# Editing an antibody Fv against a STAS/SEC14 domain-containing protein

The target is a STAS/SEC14 domain-containing protein from Colwelliaceae.

Target sequence: MGEHGTYSVLLEGELLNINLSGMFNDLATNSLCQLIEAQIESLNGQRFFILLNCIDYQGSTPEAHDISNQHALWLKQQNCVASAIVYKQNFYFNIAKSQQPALSKSKKRKEFFNMQAAKGWLVSLF

Starting Fv, numbered sequentially along each chain: VH: QVQLVQSGAEVKKPGASVKVSCKAFGYTFTSYFMYWVRQAPGQGLEWVGWIRPDDGKTNYAQKFQGRVTMTRDTSISTAYMELSRLRSDDTAVYYCARPSRNEPALDIWGQGTMVTVSS VL: DIQMTQSPSSVSASVGDRVTIACRASESIDDDLNWYQQRPGKAPQLLIYAASTLESGVPSRFSGSGSGTDFTLTINSLQPEDFATYYCQQDYLSPQTFGGGTKLEIK

All structures and outcomes here are computed predictions, and none has been checked by experiment.

## VH lysine 57 to methionine

Changing VH lysine 57 to methionine is predicted to impair binding severely relative to the starting design, which serves as the reference. In CDR-H2, Lys57 forms salt bridges with target Glu37 and Glu41. Methionine has similar reach but no charge, and the variant cannot be placed reliably on the target. This acidic patch probably needs a positive partner, so lysine stays.

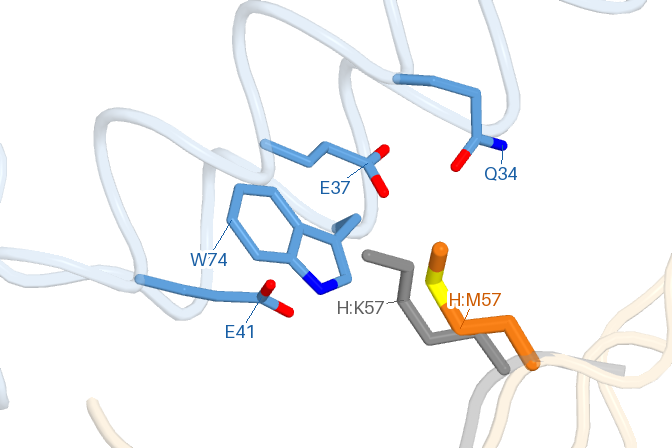
VH lysine 57 to methionine is overlaid on the reference pose, with the old side chain gray, the new one orange, and target Gln34, Glu37, Glu41 and Trp74 blue. Here and below, any dashes link polar atoms that lie close in one sampled model; a bond that most other predictions lack is treated as absent in the text.

## VH serine 31 to aspartate and VL leucine 93 to valine

With aspartate at VH 31 and valine at VL 93, predicted affinity is much lower. VH Ser31 only grazes target Gln70, while VL Leu93 rests against target Gln78 and Asn79. The variant has no dependable binding geometry. The added charge, the shorter hydrophobic side chain or both could be responsible, and neither edit is kept.

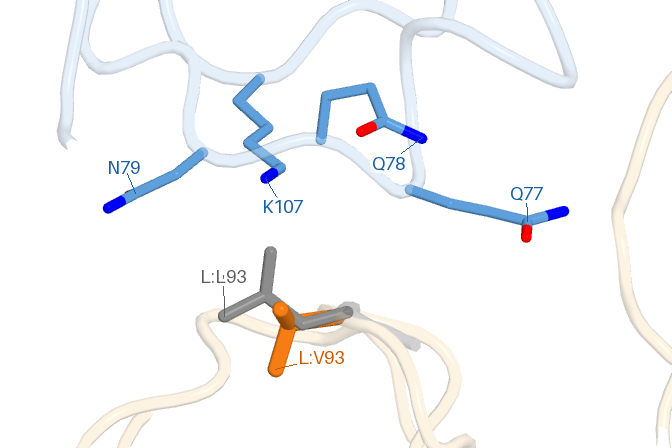
VL leucine 93 to valine is overlaid on the reference pose near target Gln77, Gln78, Asn79 and Lys107.

## VL leucine 93 to alanine

On its own, VL leucine 93 to alanine is predicted to be harmful. A methyl group presumably cannot cover target Gln78 and Asn79 as leucine does, although the variant's placement is too uncertain to show what remains. The reference keeps its CDR-L3 leucine.

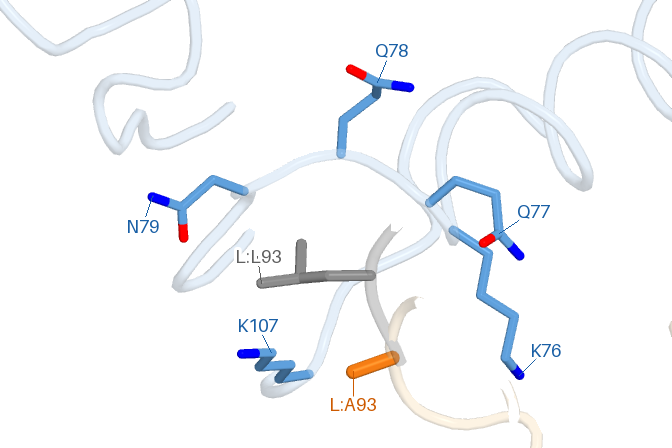
VL leucine 93 to alanine is shown with target Lys76, Gln77, Gln78, Asn79 and Lys107.

## VH aspartate 55 to threonine and VH asparagine 59 to tyrosine

The variant with threonine at VH 55 and tyrosine at VH 59 is predicted to bind far worse. VH Asp55 hydrogen-bonds to target Gln34, despite lying near the like charge of target Glu37, and VH Asn59 brushes target Gln77. No reliable complex emerges after the edits. A lost hydrogen bond or crowding by the new ring could explain this, and both edits are dropped.

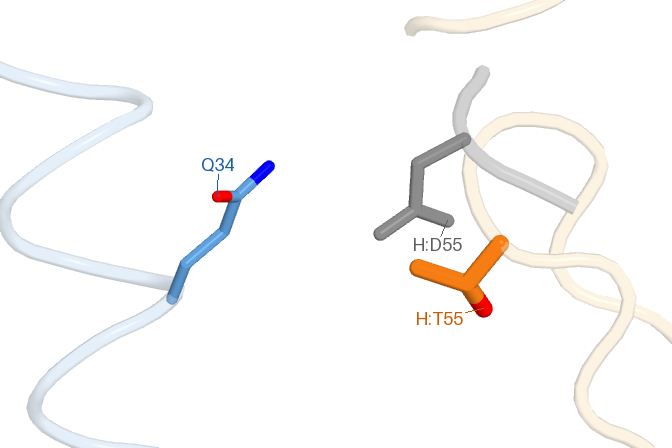
VH aspartate 55 to threonine appears beside target Gln34.

## VH aspartate 54 to tyrosine

The modelled interface improves greatly with VH aspartate 54 to tyrosine. The aspartate has no consistent partner, whereas the tyrosine lies against target Asn30 and Ile67. Its ring probably covers helical surface that the short, charged side chain leaves unused. Hydrogen bonds also appear elsewhere, one from VH Ser31 to target Asp66 and a backbone bond between VH Arg101 and target Asn69. This variant becomes the reference.

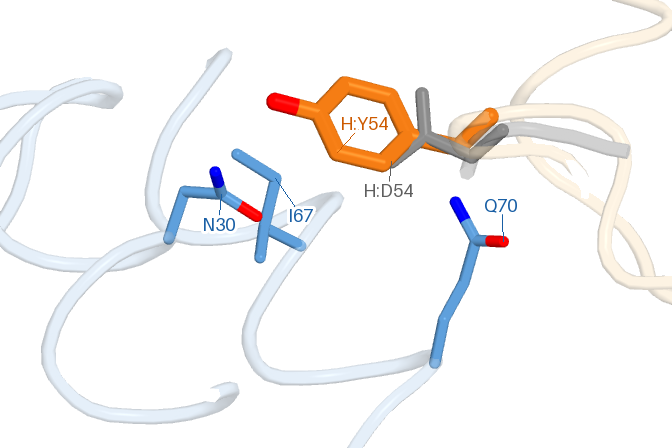
VH aspartate 54 to tyrosine is shown with target Asn30, Ile67 and Gln70.

## VL glutamine 96 to tyrosine

Changing VL glutamine 96 to tyrosine lowers predicted affinity. The glutamine in CDR-L3 just reaches target Gln77, and the tyrosine packs against it more fully, so the contacts do not explain the loss. Extra contact alone does not ensure a better design, and glutamine stays.

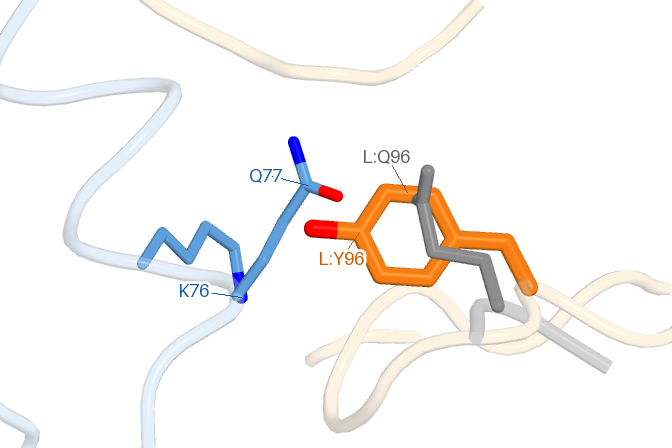
VL glutamine 96 to tyrosine appears near target Lys76 and Gln77.

## VH aspartate 55 to serine and VL leucine 93 to aspartate

Serine at VH 55 together with aspartate at VL 93 is predicted to be very harmful. VH Ser55 still meets target Gln34 but lacks the hydrogen bond, while VL Asp93 gives up leucine's packing against target Gln78 and only skims Gln77.

The whole Fv also shifts. VH Tyr32 gains packing against target Asp66 and Gln70, and VH Phe33 gains a backbone hydrogen bond to Gln70. However, the hydrogen bonds of VH Thr30 and Ser31 disappear, as does the packing of VH Tyr54 against target Ile67. The new contacts appear to be poor compensation, and the reference is unchanged.

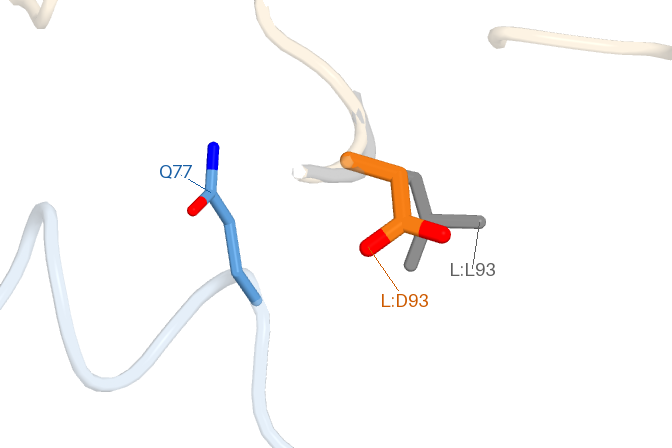
VL leucine 93 to aspartate is shown near target Gln77, with the reference overlaid on the variant's pose.

## VH tyrosine 32 to leucine and VL glutamine 96 to leucine

With leucine at both VH 32 and VL 96, the modelled interface deteriorates sharply. VH 32 has only marginal contact with target Gln70 before and after, and VL 96 loses its faint contact with target Gln77. Such small changes do not account for so large an effect. The original residues may help support the loops, and both are retained.

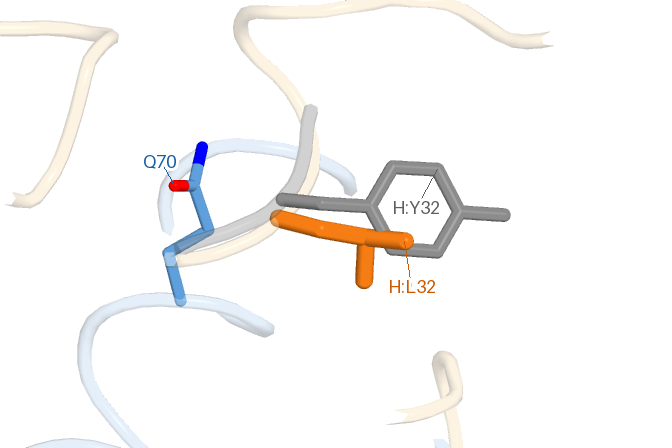
VH tyrosine 32 to leucine appears beside target Gln70.

## VH tyrosine 35 to tryptophan

The edit of VH tyrosine 35 to tryptophan is predicted to impair binding. Tyr35 hydrogen-bonds to target Gln77, whereas tryptophan makes no lasting contact. The larger ring lacks the hydroxyl and probably cannot put its own donor in the same place. Tyrosine stays.

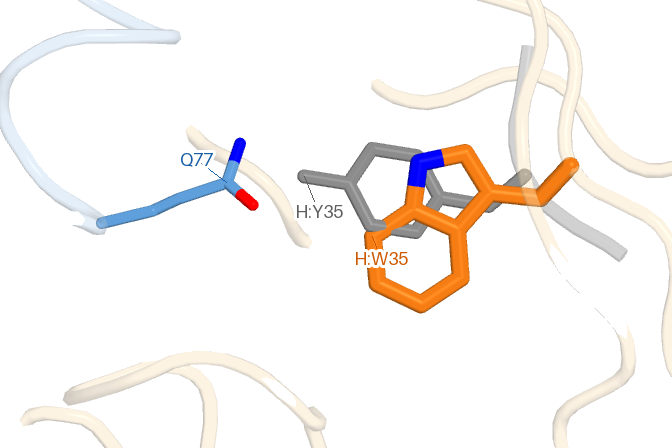
VH tyrosine 35 to tryptophan is shown with target Gln77.

## VH arginine 101 to leucine and VL tyrosine 92 to glutamate

Predicted affinity is lower with leucine at VH 101 and glutamate at VL 92. In CDR-H3, leucine preserves the backbone hydrogen bond to target Asn69 but cannot replace arginine's salt bridge to Asp66. VL 92 exchanges light contact with target Lys76 and Gln77 for a salt bridge to Lys107.

Elsewhere, VL Gln96 gains a hydrogen bond to target Gln77, while packing is lost between VH Phe33 and target Gln70 and between VH Tyr54 and target Asn30. The losses seem to outweigh the gains, and neither edit is kept.

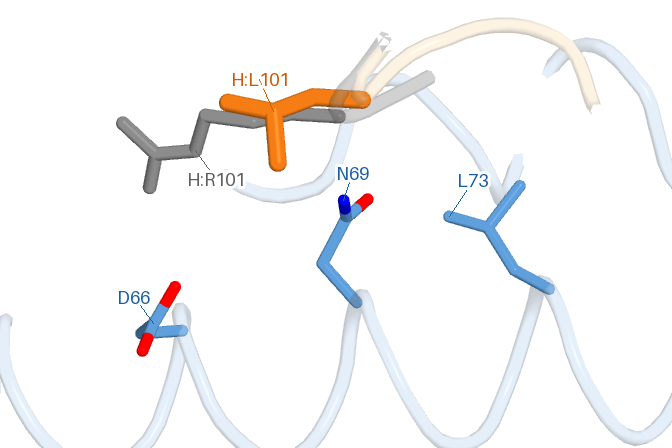
VH arginine 101 to leucine is shown with target Asp66, Asn69 and Leu73.

## VH arginine 52 to glutamate and VH arginine 101 to leucine

Combining glutamate at VH 52 with leucine at VH 101 is predicted to impair binding severely. The arginines form salt bridges with target Glu37 and Asp66 respectively, and without them the Fv has no well-defined placement. Glutamate at VH 52 would also face a like charge, which may be why this pair fares worse than the previous one. The reference keeps both arginines.

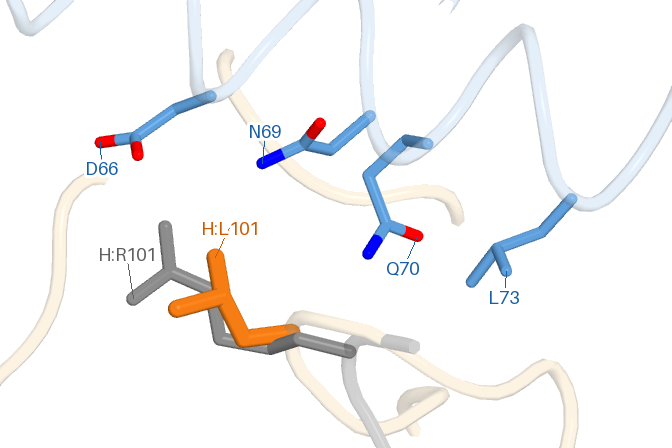
VH arginine 101 to leucine appears among target Asp66, Asn69, Gln70 and Leu73.

## VH proline 99 to leucine and VH asparagine 102 to methionine

The variant with leucine at VH 99 and methionine at VH 102 is predicted to bind better. VH Pro99 has no stable contact, whereas leucine just reaches target Leu73. VH Asn102 only brushes that same residue, whereas methionine settles against target Pro101. Hydrophobic side chains in CDR-H3 plausibly suit this nonpolar patch, though their contributions cannot be separated. Both edits enter the reference.

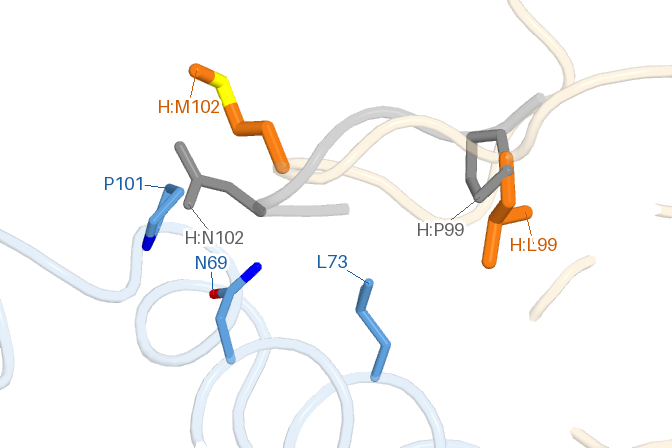
VH proline 99 to leucine and asparagine 102 to methionine are shown with target Asn69, Leu73 and Pro101.

## VH tyrosine 32 to isoleucine and VH tyrosine 54 to histidine

Together, isoleucine at VH 32 and histidine at VH 54 are predicted to be harmless, with little net change. VH 32 still grazes target Gln70. VH Tyr54 lies against target Ile67 and Gln70 in this reference, and histidine retains the Ile67 contact, suggesting that a smaller ring can serve. Backbone hydrogen bonds gained between VH Ser31 and target Gln70 and between VH Met102 and target Lys76 may offset any loss. With no clear advantage, the pair is not adopted.

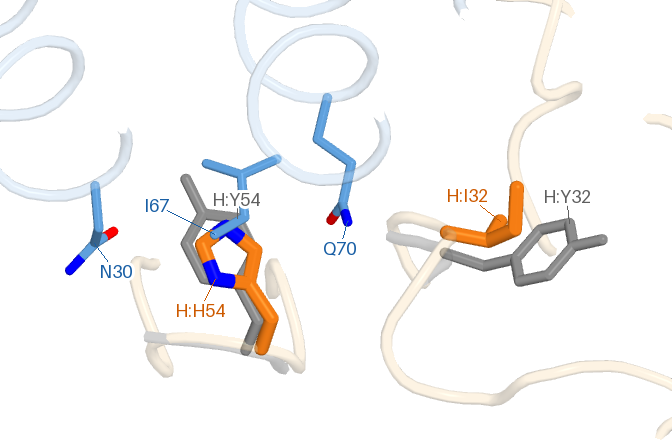
VH tyrosine 32 to isoleucine and tyrosine 54 to histidine appear with target Asn30, Ile67 and Gln70.

## VL alanine 50 to glycine

Predicted affinity is essentially unchanged by VL alanine 50 to glycine. Neither residue makes persistent contact with the target, so this CDR-L2 methyl group probably contributes little. The reference stays as it is.

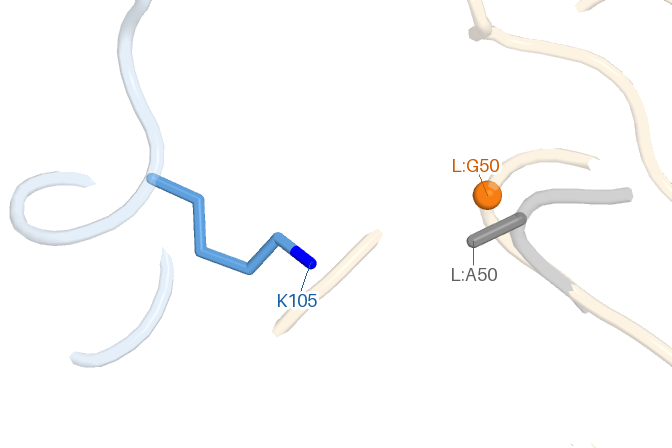
VL alanine 50 to glycine is shown with target Lys105.

## VH tyrosine 35 to leucine and VH arginine 52 to histidine

The modelled interface deteriorates greatly with leucine at VH 35 and histidine at VH 52. In this reference VH Tyr35 only skims target Gln77, while VH Arg52 keeps its salt bridge to target Glu37. The variant yields no trustworthy arrangement. Histidine, being shorter and mostly neutral, is unlikely to sustain the bridge, though losing the tyrosine may also matter. Both edits are discarded.

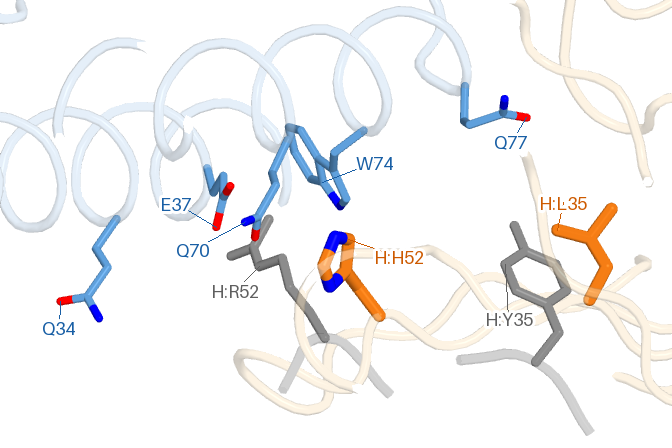
VH tyrosine 35 to leucine and arginine 52 to histidine appear with target Gln34, Glu37, Gln70, Trp74 and Gln77.

## VH arginine 52 to glutamine and VL serine 94 to tyrosine

With glutamine at VH 52 and tyrosine at VL 94, the Fv is predicted to bind much worse. Glutamine can form hydrogen bonds but lacks the charge that pairs arginine with target Glu37. Tyrosine adds bulk where serine lightly meets target Gln77. The variant's placement is uncertain, so either cause remains possible, and neither edit is carried forward.

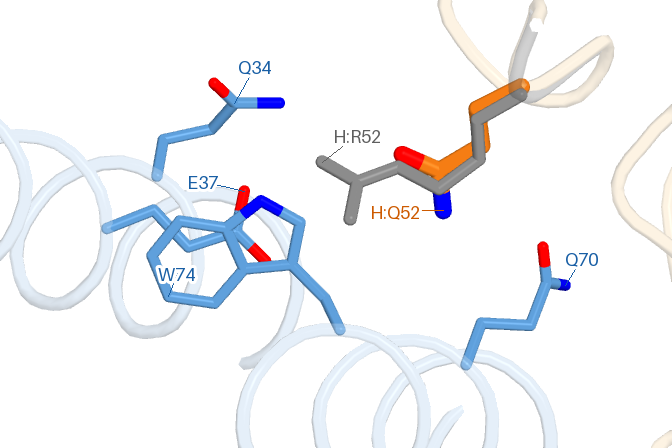
VH arginine 52 to glutamine is overlaid on the reference pose near target Gln34, Glu37, Gln70 and Trp74.

## VH proline 104 to leucine and VL serine 94 to glutamine

Leucine at VH 104 together with glutamine at VL 94 is predicted to be helpful. VH Pro104 only brushes target Leu73 and Gln77, whereas leucine packs against both and against Lys76. VL Gln94 likewise turns serine's glancing contact with target Gln77 into packing. The longer side chains probably fill space along this helix, although neither is tested alone.

VH Arg101 also gains a hydrogen bond from backbone to backbone with target Ala102, VH Met102 gains a backbone hydrogen bond to target Lys76, and VL Asp30 comes to rest against target Lys107. Both edits are kept.

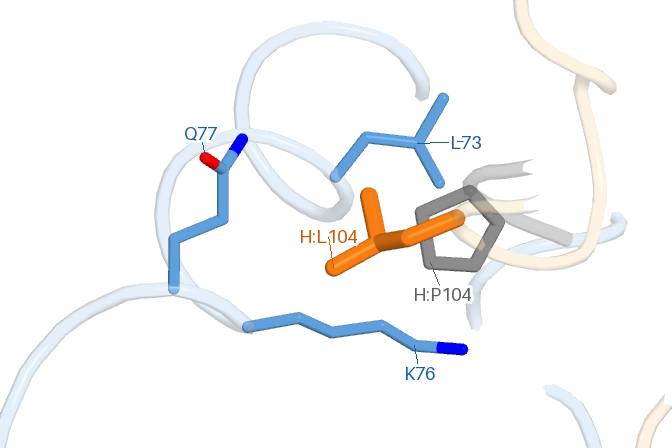
VH proline 104 to leucine is shown with target Leu73, Lys76 and Gln77.

## The final design and what the target wants

The best design overall carries VH aspartate 54 to tyrosine, proline 99 to leucine, asparagine 102 to methionine and proline 104 to leucine, plus VL serine 94 to glutamine. It is predicted to bind far better than the start, and its interface is modelled with confidence.

Final Fv: VH: QVQLVQSGAEVKKPGASVKVSCKAFGYTFTSYFMYWVRQAPGQGLEWVGWIRPYDGKTNYAQKFQGRVTMTRDTSISTAYMELSRLRSDDTAVYYCARLSRMELALDIWGQGTMVTVSS VL: DIQMTQSPSSVSASVGDRVTIACRASESIDDDLNWYQQRPGKAPQLLIYAASTLESGVPSRFSGSGSGTDFTLTINSLQPEDFATYYCQQDYLQPQTFGGGTKLEIK

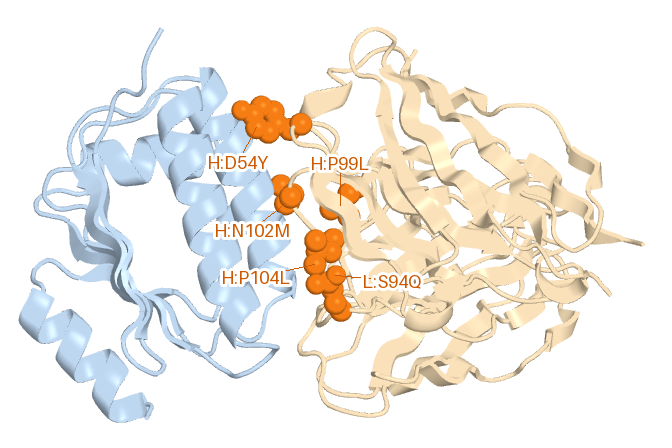
The final complex is shown with the target pale blue, the binder pale orange and the side chains that differ from the start as orange spheres.

The predictions favor positive side chains opposite the target's acidic residues: VH Arg52 at Glu37, VH Lys57 at Glu37 and Glu41, and VH Arg101 at Asp66. The evidence is most direct for Lys57, since the arginines change only in paired edits. Conversely, acidic VH Glu103 and VL Asp31 pair with target Lys76 and Lys107 in the final model, though neither is varied.

The predictions also favor covering the target's exposed nonpolar surface. A ring at VH 54 suits target Ile67, while VH Phe33 and Trp50 meet target Trp74. Hydrophobic residues at VH 99, 102 and 104 suit the region around target Leu73 and Pro101. Polar contacts complete the interface, with VH Thr30, Ser31 and Asp55 meeting target Gln70, Asp66 and Gln34 respectively, and VL Gln94 and Gln96 meeting target Gln77.

The predictions argue against neutralizing or reversing the key positive charges, shortening VL Leu93, or placing tryptophan at VH 35 or tyrosine at VL 96. Replacing VH Asp55 also looks risky, on paired evidence only. Added bulk appears most useful where it reaches uncovered target surface and leaves the existing charge pairs intact.